Interviewer: The target is the cadmium, zinc and cobalt-transporting ATPase.

Target sequence: MKKNIKLIDLDCANCAAKIENAVKKIEGVTNASVSFMAQKMTLEAPDEKFAQVLDEAKKIIHKLEPDITIK

Starting minibinder sequence: SPEEEERILREVEELFELFTGRVEIIKRAILRRRGRERRRLLDEYSPIIEREFVRELREILGNGPYRELFERELRKFREVLERFRREVLQ

Predicted starting complex, target first:
Amino acid sequence: MKKNIKLIDLDCANCAAKIENAVKKIEGVTNASVSFMAQKMTLEAPDEKFAQVLDEAKKIIHKLEPDITIK
Amino acid sequence: SPEEEERILREVEELFELFTGRVEIIKRAILRRRGRERRRLLDEYSPIIEREFVRELREILGNGPYRELFERELRKFREVLERFRREVLQ
Repeated sequence: MKKNIKLIDLDCANCAAKIENAVKKIEGVTNASVSFMAQKMTLEAPDEKFAQVLDEAKKIIHKLEPDITIK
Repeated sequence: SPEEEERILREVEELFELFTGRVEIIKRAILRRRGRERRRLLDEYSPIIEREFVRELREILGNGPYRELFERELRKFREVLERFRREVLQ
């Protein structure tokens, strides 16, 4: 499963890089990217793991950048 | 299919408009800095902006039959980045 998740108020290129690197390390992630310019995360993982991976990614984003709204 | 091609063309246009709008915002932020910082910020952000455009454009177009569209849109965006550079450094 592959989904685009909006990251509202992602205004820092270094912040985008930190989130991307941390999310790539989640067990089950097959692909992840975070775009500072498009203010989004693209997340890919096996269908059976996707809900768990997304939940873990949201926790990472909230910890690193508490002001970002995740849609 | 004709529906897929229409969707792809719409997504490419939306990407181009999104990125050019964000470049304008970044330009205005850089121009608020002192002149000596402008070149440093330009050198930091310009390659990031280009790499992200390439990545997003390739995501829309894939590796299929859209090679000419990819090259045309990238050339157009590089012209945007060249204008960005000139305006920041003046």

All structures and binding changes here are computed predictions rather than measurements.

Is binding lost with the binder mutations V23S/R55Y/E59D?

Designer: Yes, predicted binding declines, so the starting design remains our reference. On the binder's second helix, R55 forms a salt bridge with target E20 and a hydrogen bond to the backbone of target V34. Tyrosine loses both, keeping only the contact with target S33. D59 still pairs with target K2, and position 23 grazes target M37 either way. R55Y is the likeliest cause, though it isn't tested alone.

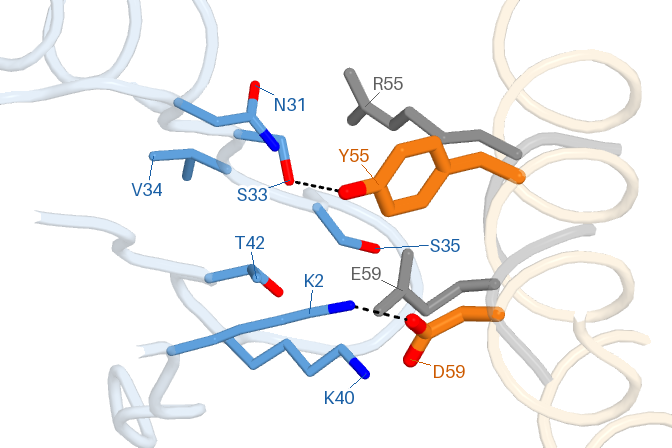
R55Y and E59D near target K2, S33 and V34, with old side chains gray, new ones orange and target residues blue. Throughout, dashed lines are the polar contacts of just the one model drawn; the discussion ignores those that don't recur across predictions.

Interviewer: Does binding survive F19Y/R22H intact?

Designer: No, it weakens sharply in the prediction. Both positions lie on the first helix, facing a target loop. F19 rests against target M37, while R22 lies along target M37 and Q39 and hydrogen-bonds to the backbone of target F36 and M37. Histidine is probably too short to make those bonds, but the mutant has no reliable bound structure to check.

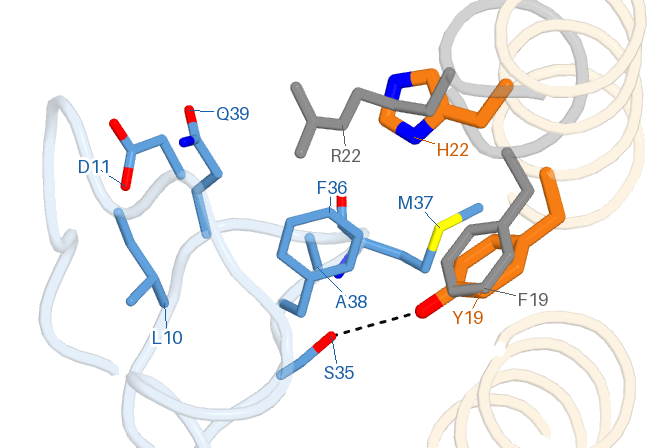
R22H and F19Y beside target F36, M37, A38 and Q39.

Interviewer: Can I order F19V/R22H without worrying about losing binding?

Designer: No, a large drop is predicted, again with no dependable placement on the target. Valine offers target M37 less hydrophobic surface than phenylalanine does. Since this mutant and the previous one share R22H, neither tells us what position 19 tolerates by itself.

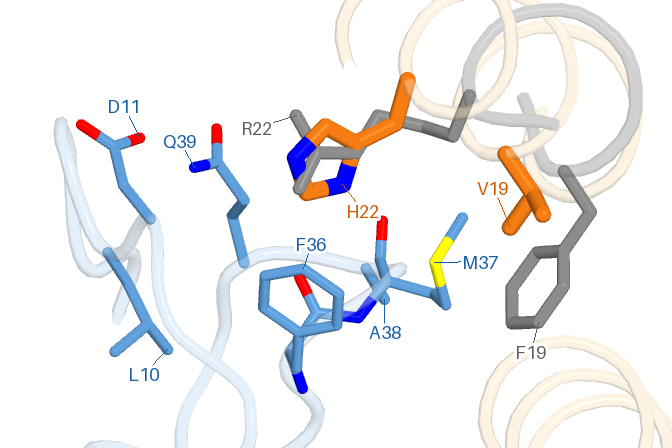
R22H and F19V beside target F36, M37 and Q39.

Interviewer: Is binding lost with E44F/F77L?

Designer: No, predicted binding improves, and this becomes the reference. E44, on the second helix, has no lasting contact with the target, whereas phenylalanine settles against A13 and N14 on a target helix. The ring plausibly extends the buried surface. Position 77, on the third helix, stays out of the interface, but a contribution from leucine can't be excluded.

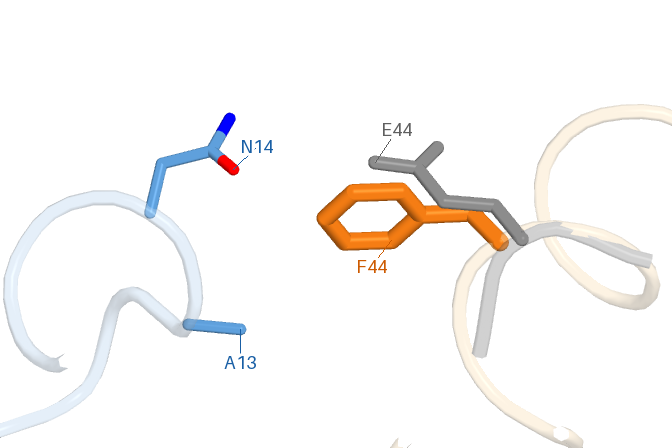
E44F next to target A13 and N14.

Interviewer: Does binding come through L18Q/I49G intact?

Designer: No, it's predicted to be much weaker. L18 on the first helix sits against target A38, and I49 on the second against target M37. Their replacements only brush that loop, and glycine may also loosen the helix. Binder R22 shifts too, giving up its bonds to the backbone of target F36 and M37. It instead bonds to the backbone of target L10, pairs with target D11 and leans on target F36, which apparently doesn't compensate.

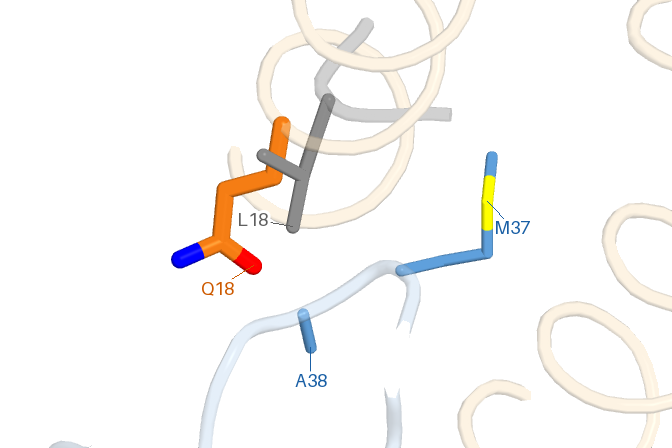
L18Q next to target M37 and A38.

Interviewer: Can I order V23T/A29G without risking binding?

Designer: Yes, binding is expected to improve, and both mutations join the reference. They sit on the first helix, where threonine skims target M37 just as valine does, and position 29 has no persistent target partner before or after. The contacts don't explain this gain.

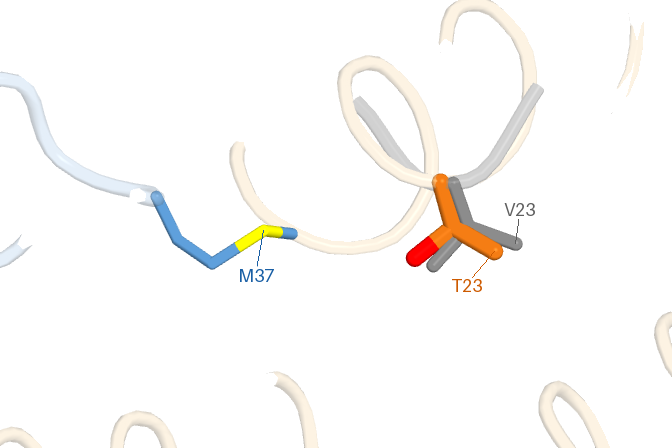
V23T near target M37.

Interviewer: Is binding lost with R22H/Y45R/R55Y?

Designer: Yes, computed binding falls steeply, and the mutant can't be placed with confidence. It removes R22's bonding group from the target loop, Y45's ring from target F36, and R55's charge from target E20. Any of these could matter, and their effects can't be separated here.

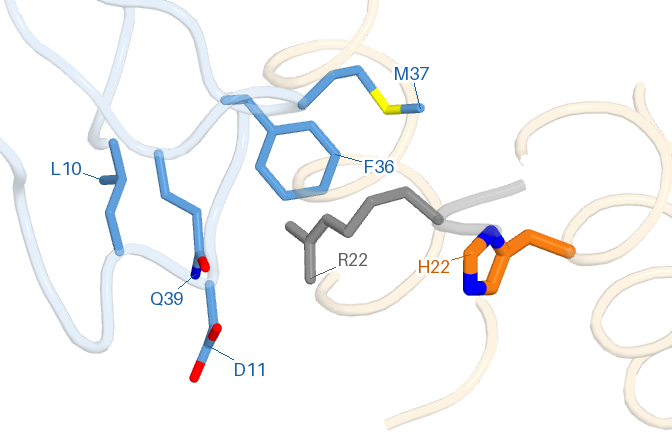
R22H, overlaid on the reference pose, near target F36, M37 and Q39.

Interviewer: Does binding survive L18K/R22N/E56F intact?

Designer: No, the prediction is far weaker, with no trustworthy bound arrangement. Lysine puts a charge where leucine meets the small, nonpolar target A38. Asparagine has much less reach than R22, and phenylalanine can't reproduce the salt bridge from E56, on the second helix, to target K40. Each is a plausible cost.

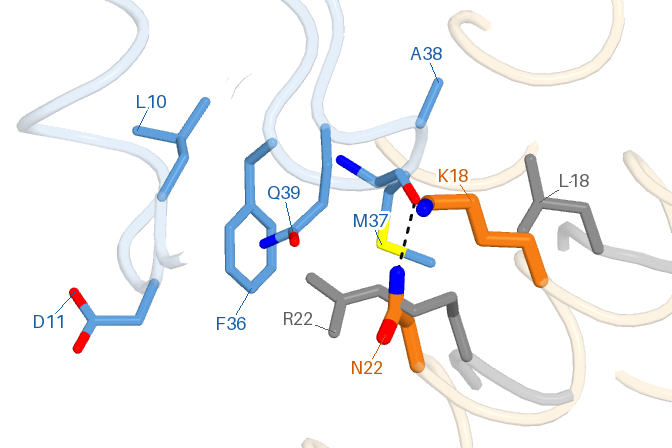
R22N and L18K beside target F36, M37, A38 and Q39.

Interviewer: Can I order F19A/I49Q/E52A and count on keeping binding?

Designer: No, binding is expected to drop heavily. In the reference, F19 and I49 flank target M37. E52, on the second helix, lies along target S35, F36 and M37, hydrogen-bonding to the serine and to the backbone of the other two. The mutant's contacts are uncertain, but it probably loses both hydrophobic cover for the methionine and that polar anchor.

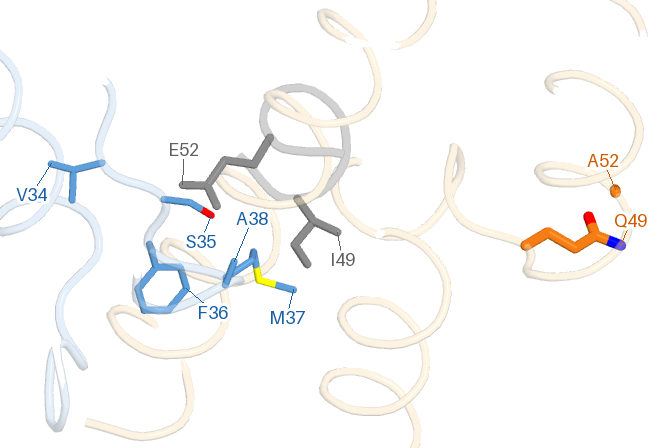
E52A and I49Q, overlaid on the reference pose, near target S35, F36 and M37.

Interviewer: Is binding lost with L42F/V54A?

Designer: No, it's predicted to be roughly preserved. Neither of these second-helix positions engages the target consistently, before or after, which fits the lack of effect. With no clear gain, the reference keeps L42 and V54.

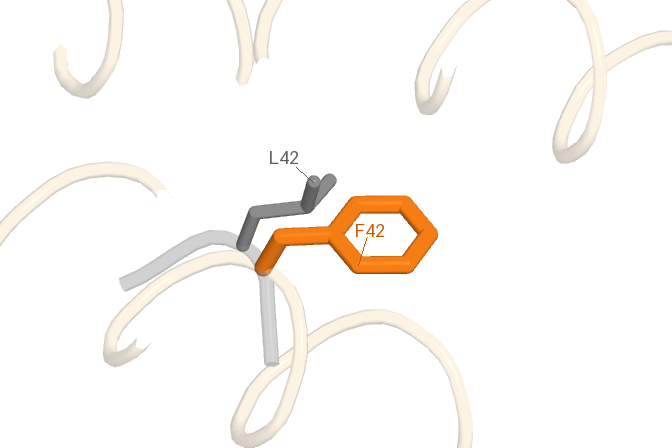
L42F, with no target residue close enough to be drawn.

Interviewer: Does binding survive I8V/V12A/G21Y intact?

Designer: Yes, and it improves in the prediction, making this the new reference. None of these first-helix positions holds a target contact in either version, so the interface offers no explanation. Replacing glycine might steady the helix beside binder R22, but that is conjecture, and no single mutation can take the credit.

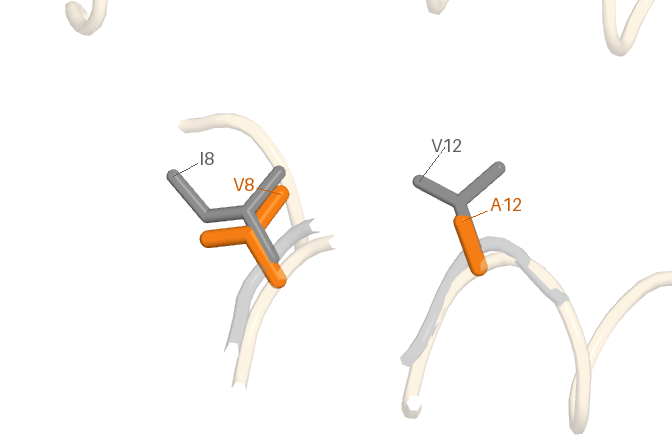
I8V and V12A, with no target residue close enough to be drawn.

Interviewer: Can I order L18Y/F19W/E59Y without worrying about binding?

Designer: No, a large loss is predicted, and the binder's placement becomes unclear. Larger rings at 18 and 19 may crowd target A38 and M37, where leucine and phenylalanine already fit. Tyrosine at 59 also removes the charge that pairs with target K2.

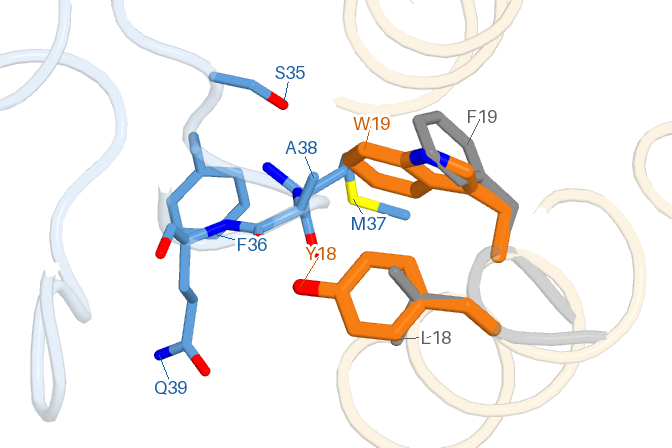
L18Y and F19W, overlaid on the reference pose, near target M37 and A38.

Interviewer: Is binding lost with I26E/E52S?

Designer: Yes, modelled binding declines severely, leaving no convincing complex. I26, on the first helix, nestles against target F36 and M37, a greasy surface where glutamate's charge would be costly to bury. Serine at 52 is neutral and probably too short to take over E52's hydrogen bonds.

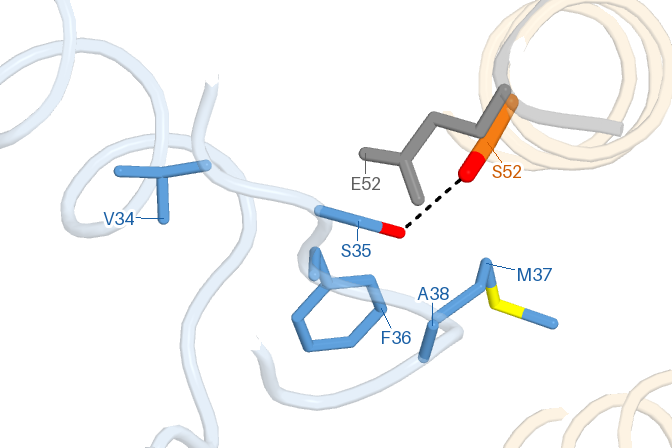
E52S beside target S35, F36 and M37.

Interviewer: Does binding survive E52D/E56D intact?

Designer: Yes, essentially intact by prediction, though the reference stays unchanged. D52 still bonds to the backbone of target F36 and M37. D56 keeps the salt bridge to target K40 and takes over the hydrogen bond to target S35. Target F36 loses packing from binder positions 26 and 52 but gains it from I48, and binder E59 now reaches target K40 as well. The shorter acids seem to work because the contacts redistribute.

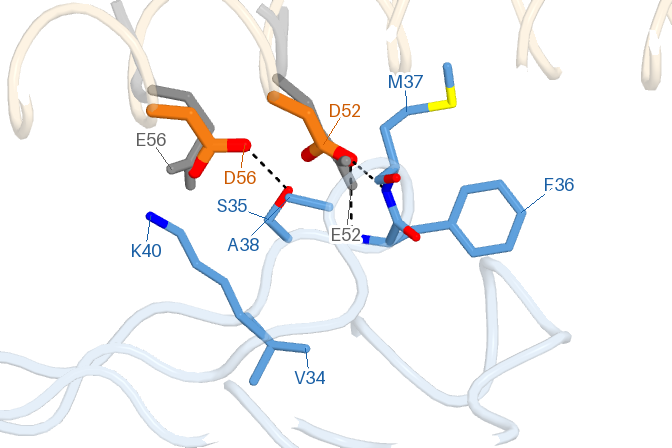
E52D and E56D beside target S35, F36, M37 and K40.

Interviewer: Can I order F19Y/R22V without fear of losing binding?

Designer: No, predicted binding drops a long way, and the new contacts can't be assigned. Valine's side chain cannot donate the hydrogen bonds that R22 gives the target loop. Tyrosine adds a hydroxyl near target M37, but once again a mutation at 22 obscures its effect.

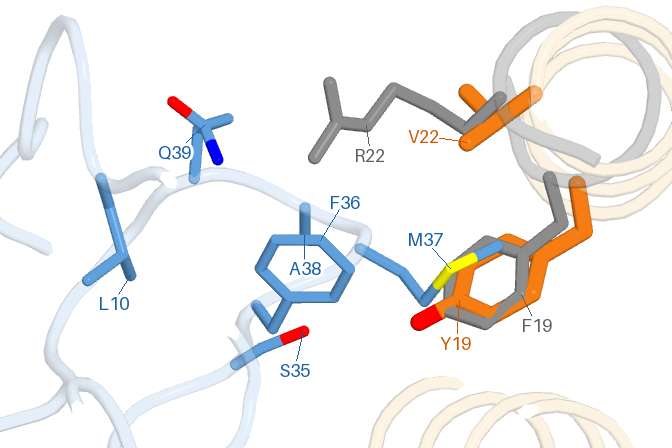
R22V and F19Y beside target F36, M37 and Q39.

Interviewer: Is binding lost with I48R/E52Y?

Designer: Yes, the computed decline is large, with no settled binding mode. I48, on the second helix, makes only glancing contact with target A13 and F36, and arginine brings a charge to that nonpolar edge. Tyrosine at 52 substitutes a bulky ring for a carboxylate well suited to backbone NH groups. I suspect that matters more, but it isn't isolated.

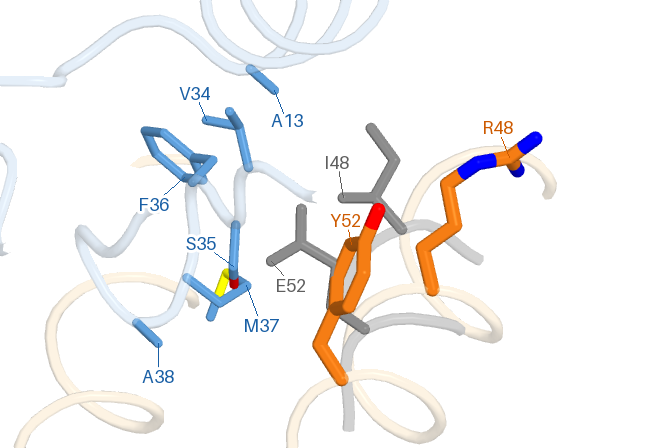
E52Y and I48R near target A13, S35, F36 and M37.

Interviewer: Does binding come through I49K/E52Y intact?

Designer: No, it's predicted to weaken greatly, and the bound geometry is again unresolved. Besides losing the acid at 52, this mutant puts lysine where isoleucine touches target M37. A charged amine is probably a poor neighbor for that methionine.

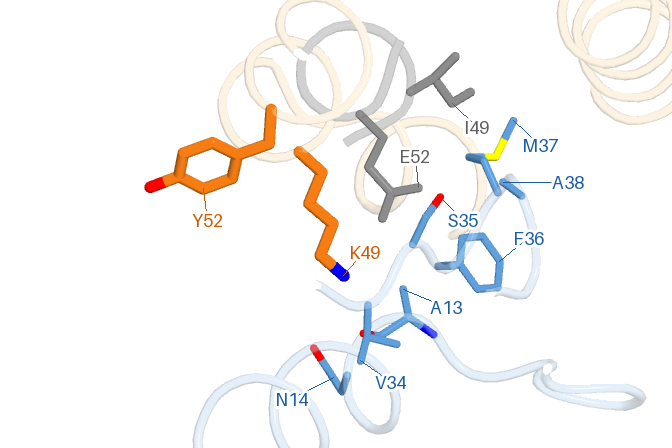
E52Y and I49K, overlaid on the reference pose, near target S35, F36 and M37.

Interviewer: Can I order F44Y/R55M without worrying about losing binding?

Designer: No, binding is expected to fall sharply. Y44 keeps the ring's contact with target A13 and adds a hydrogen bond to target N14. M55, however, retains none of arginine's interactions with target E20, S33 and V34. Methionine is long but has no charge or side-chain donors, so position 55 is the likelier source of the loss.

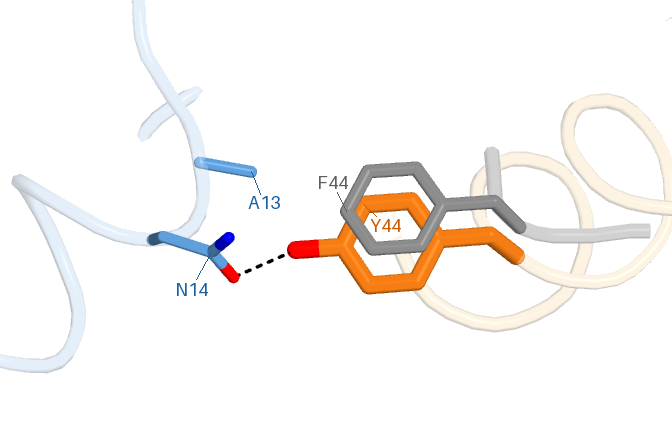
F44Y next to target A13 and N14.

Interviewer: Is binding lost with R22E/E56Q?

Designer: Yes, predicted binding declines drastically, with no reliable structure for the complex. Glutamate at 22 offers acceptors where the target's backbone carbonyls need donors, and it may be repelled by nearby target D11. Glutamine at 56 also gives up the charge that attracts target K40.

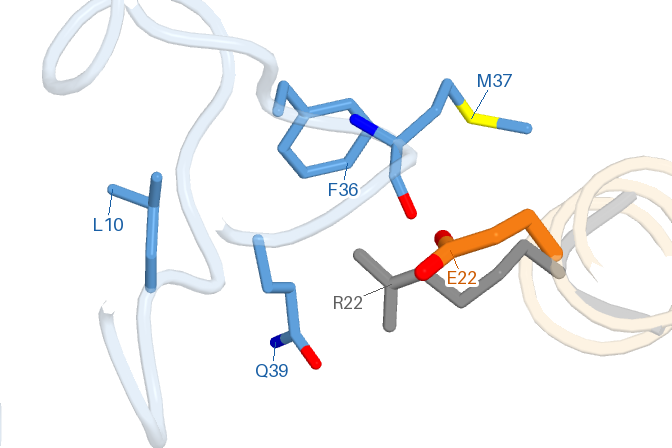
R22E, overlaid on the reference pose, near target F36, M37 and Q39.

Interviewer: Which design comes out best overall?

Designer: The one carrying I8V/V12A/G21Y/V23T/A29G/E44F/F77L. It is predicted to bind far better than the start, with a confidently modelled interface that keeps the original contacts and adds binder F44 against target A13.

Final sequence: SPEEEERVLREAEELFELFTYRTEIIKRGILRRRGRERRRLLDFYSPIIEREFVRELREILGNGPYRELFERELRKLREVLERFRREVLQ

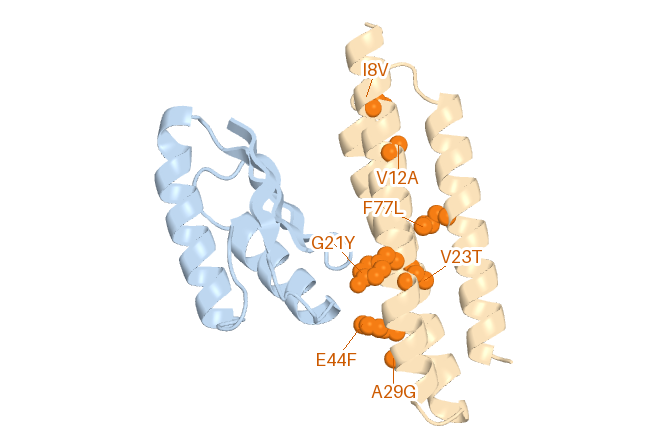
The whole final complex, with the target pale blue, the binder pale orange and side chains that differ from the start as orange spheres.

Interviewer: What does this target want from a binder?

Designer: The predictions favor gripping the backbone of target F36 and M37 with arginine at binder position 22 and an acid at 52. Around these, they favor hydrophobic side chains: binder F19, I26 and I49 against target M37, binder I26 and Y45 against target F36, and binder L18 against target A38. Phenylalanine at 44 may usefully extend that surface to target A13.

Farther out, they favor complementary charges, with binder R55, E56 and E59 facing target E20, K40 and K2 respectively. Aspartates at 52 and 56 together do about as well as glutamates.

They argue against replacing R22 or R55, removing the acid at 52, or putting polar, tiny or oversized residues around the target loop's hydrophobic side chains, although all that evidence comes from combined mutations. Every predicted gain leaves this core alone and changes positions at its edge or away from the interface.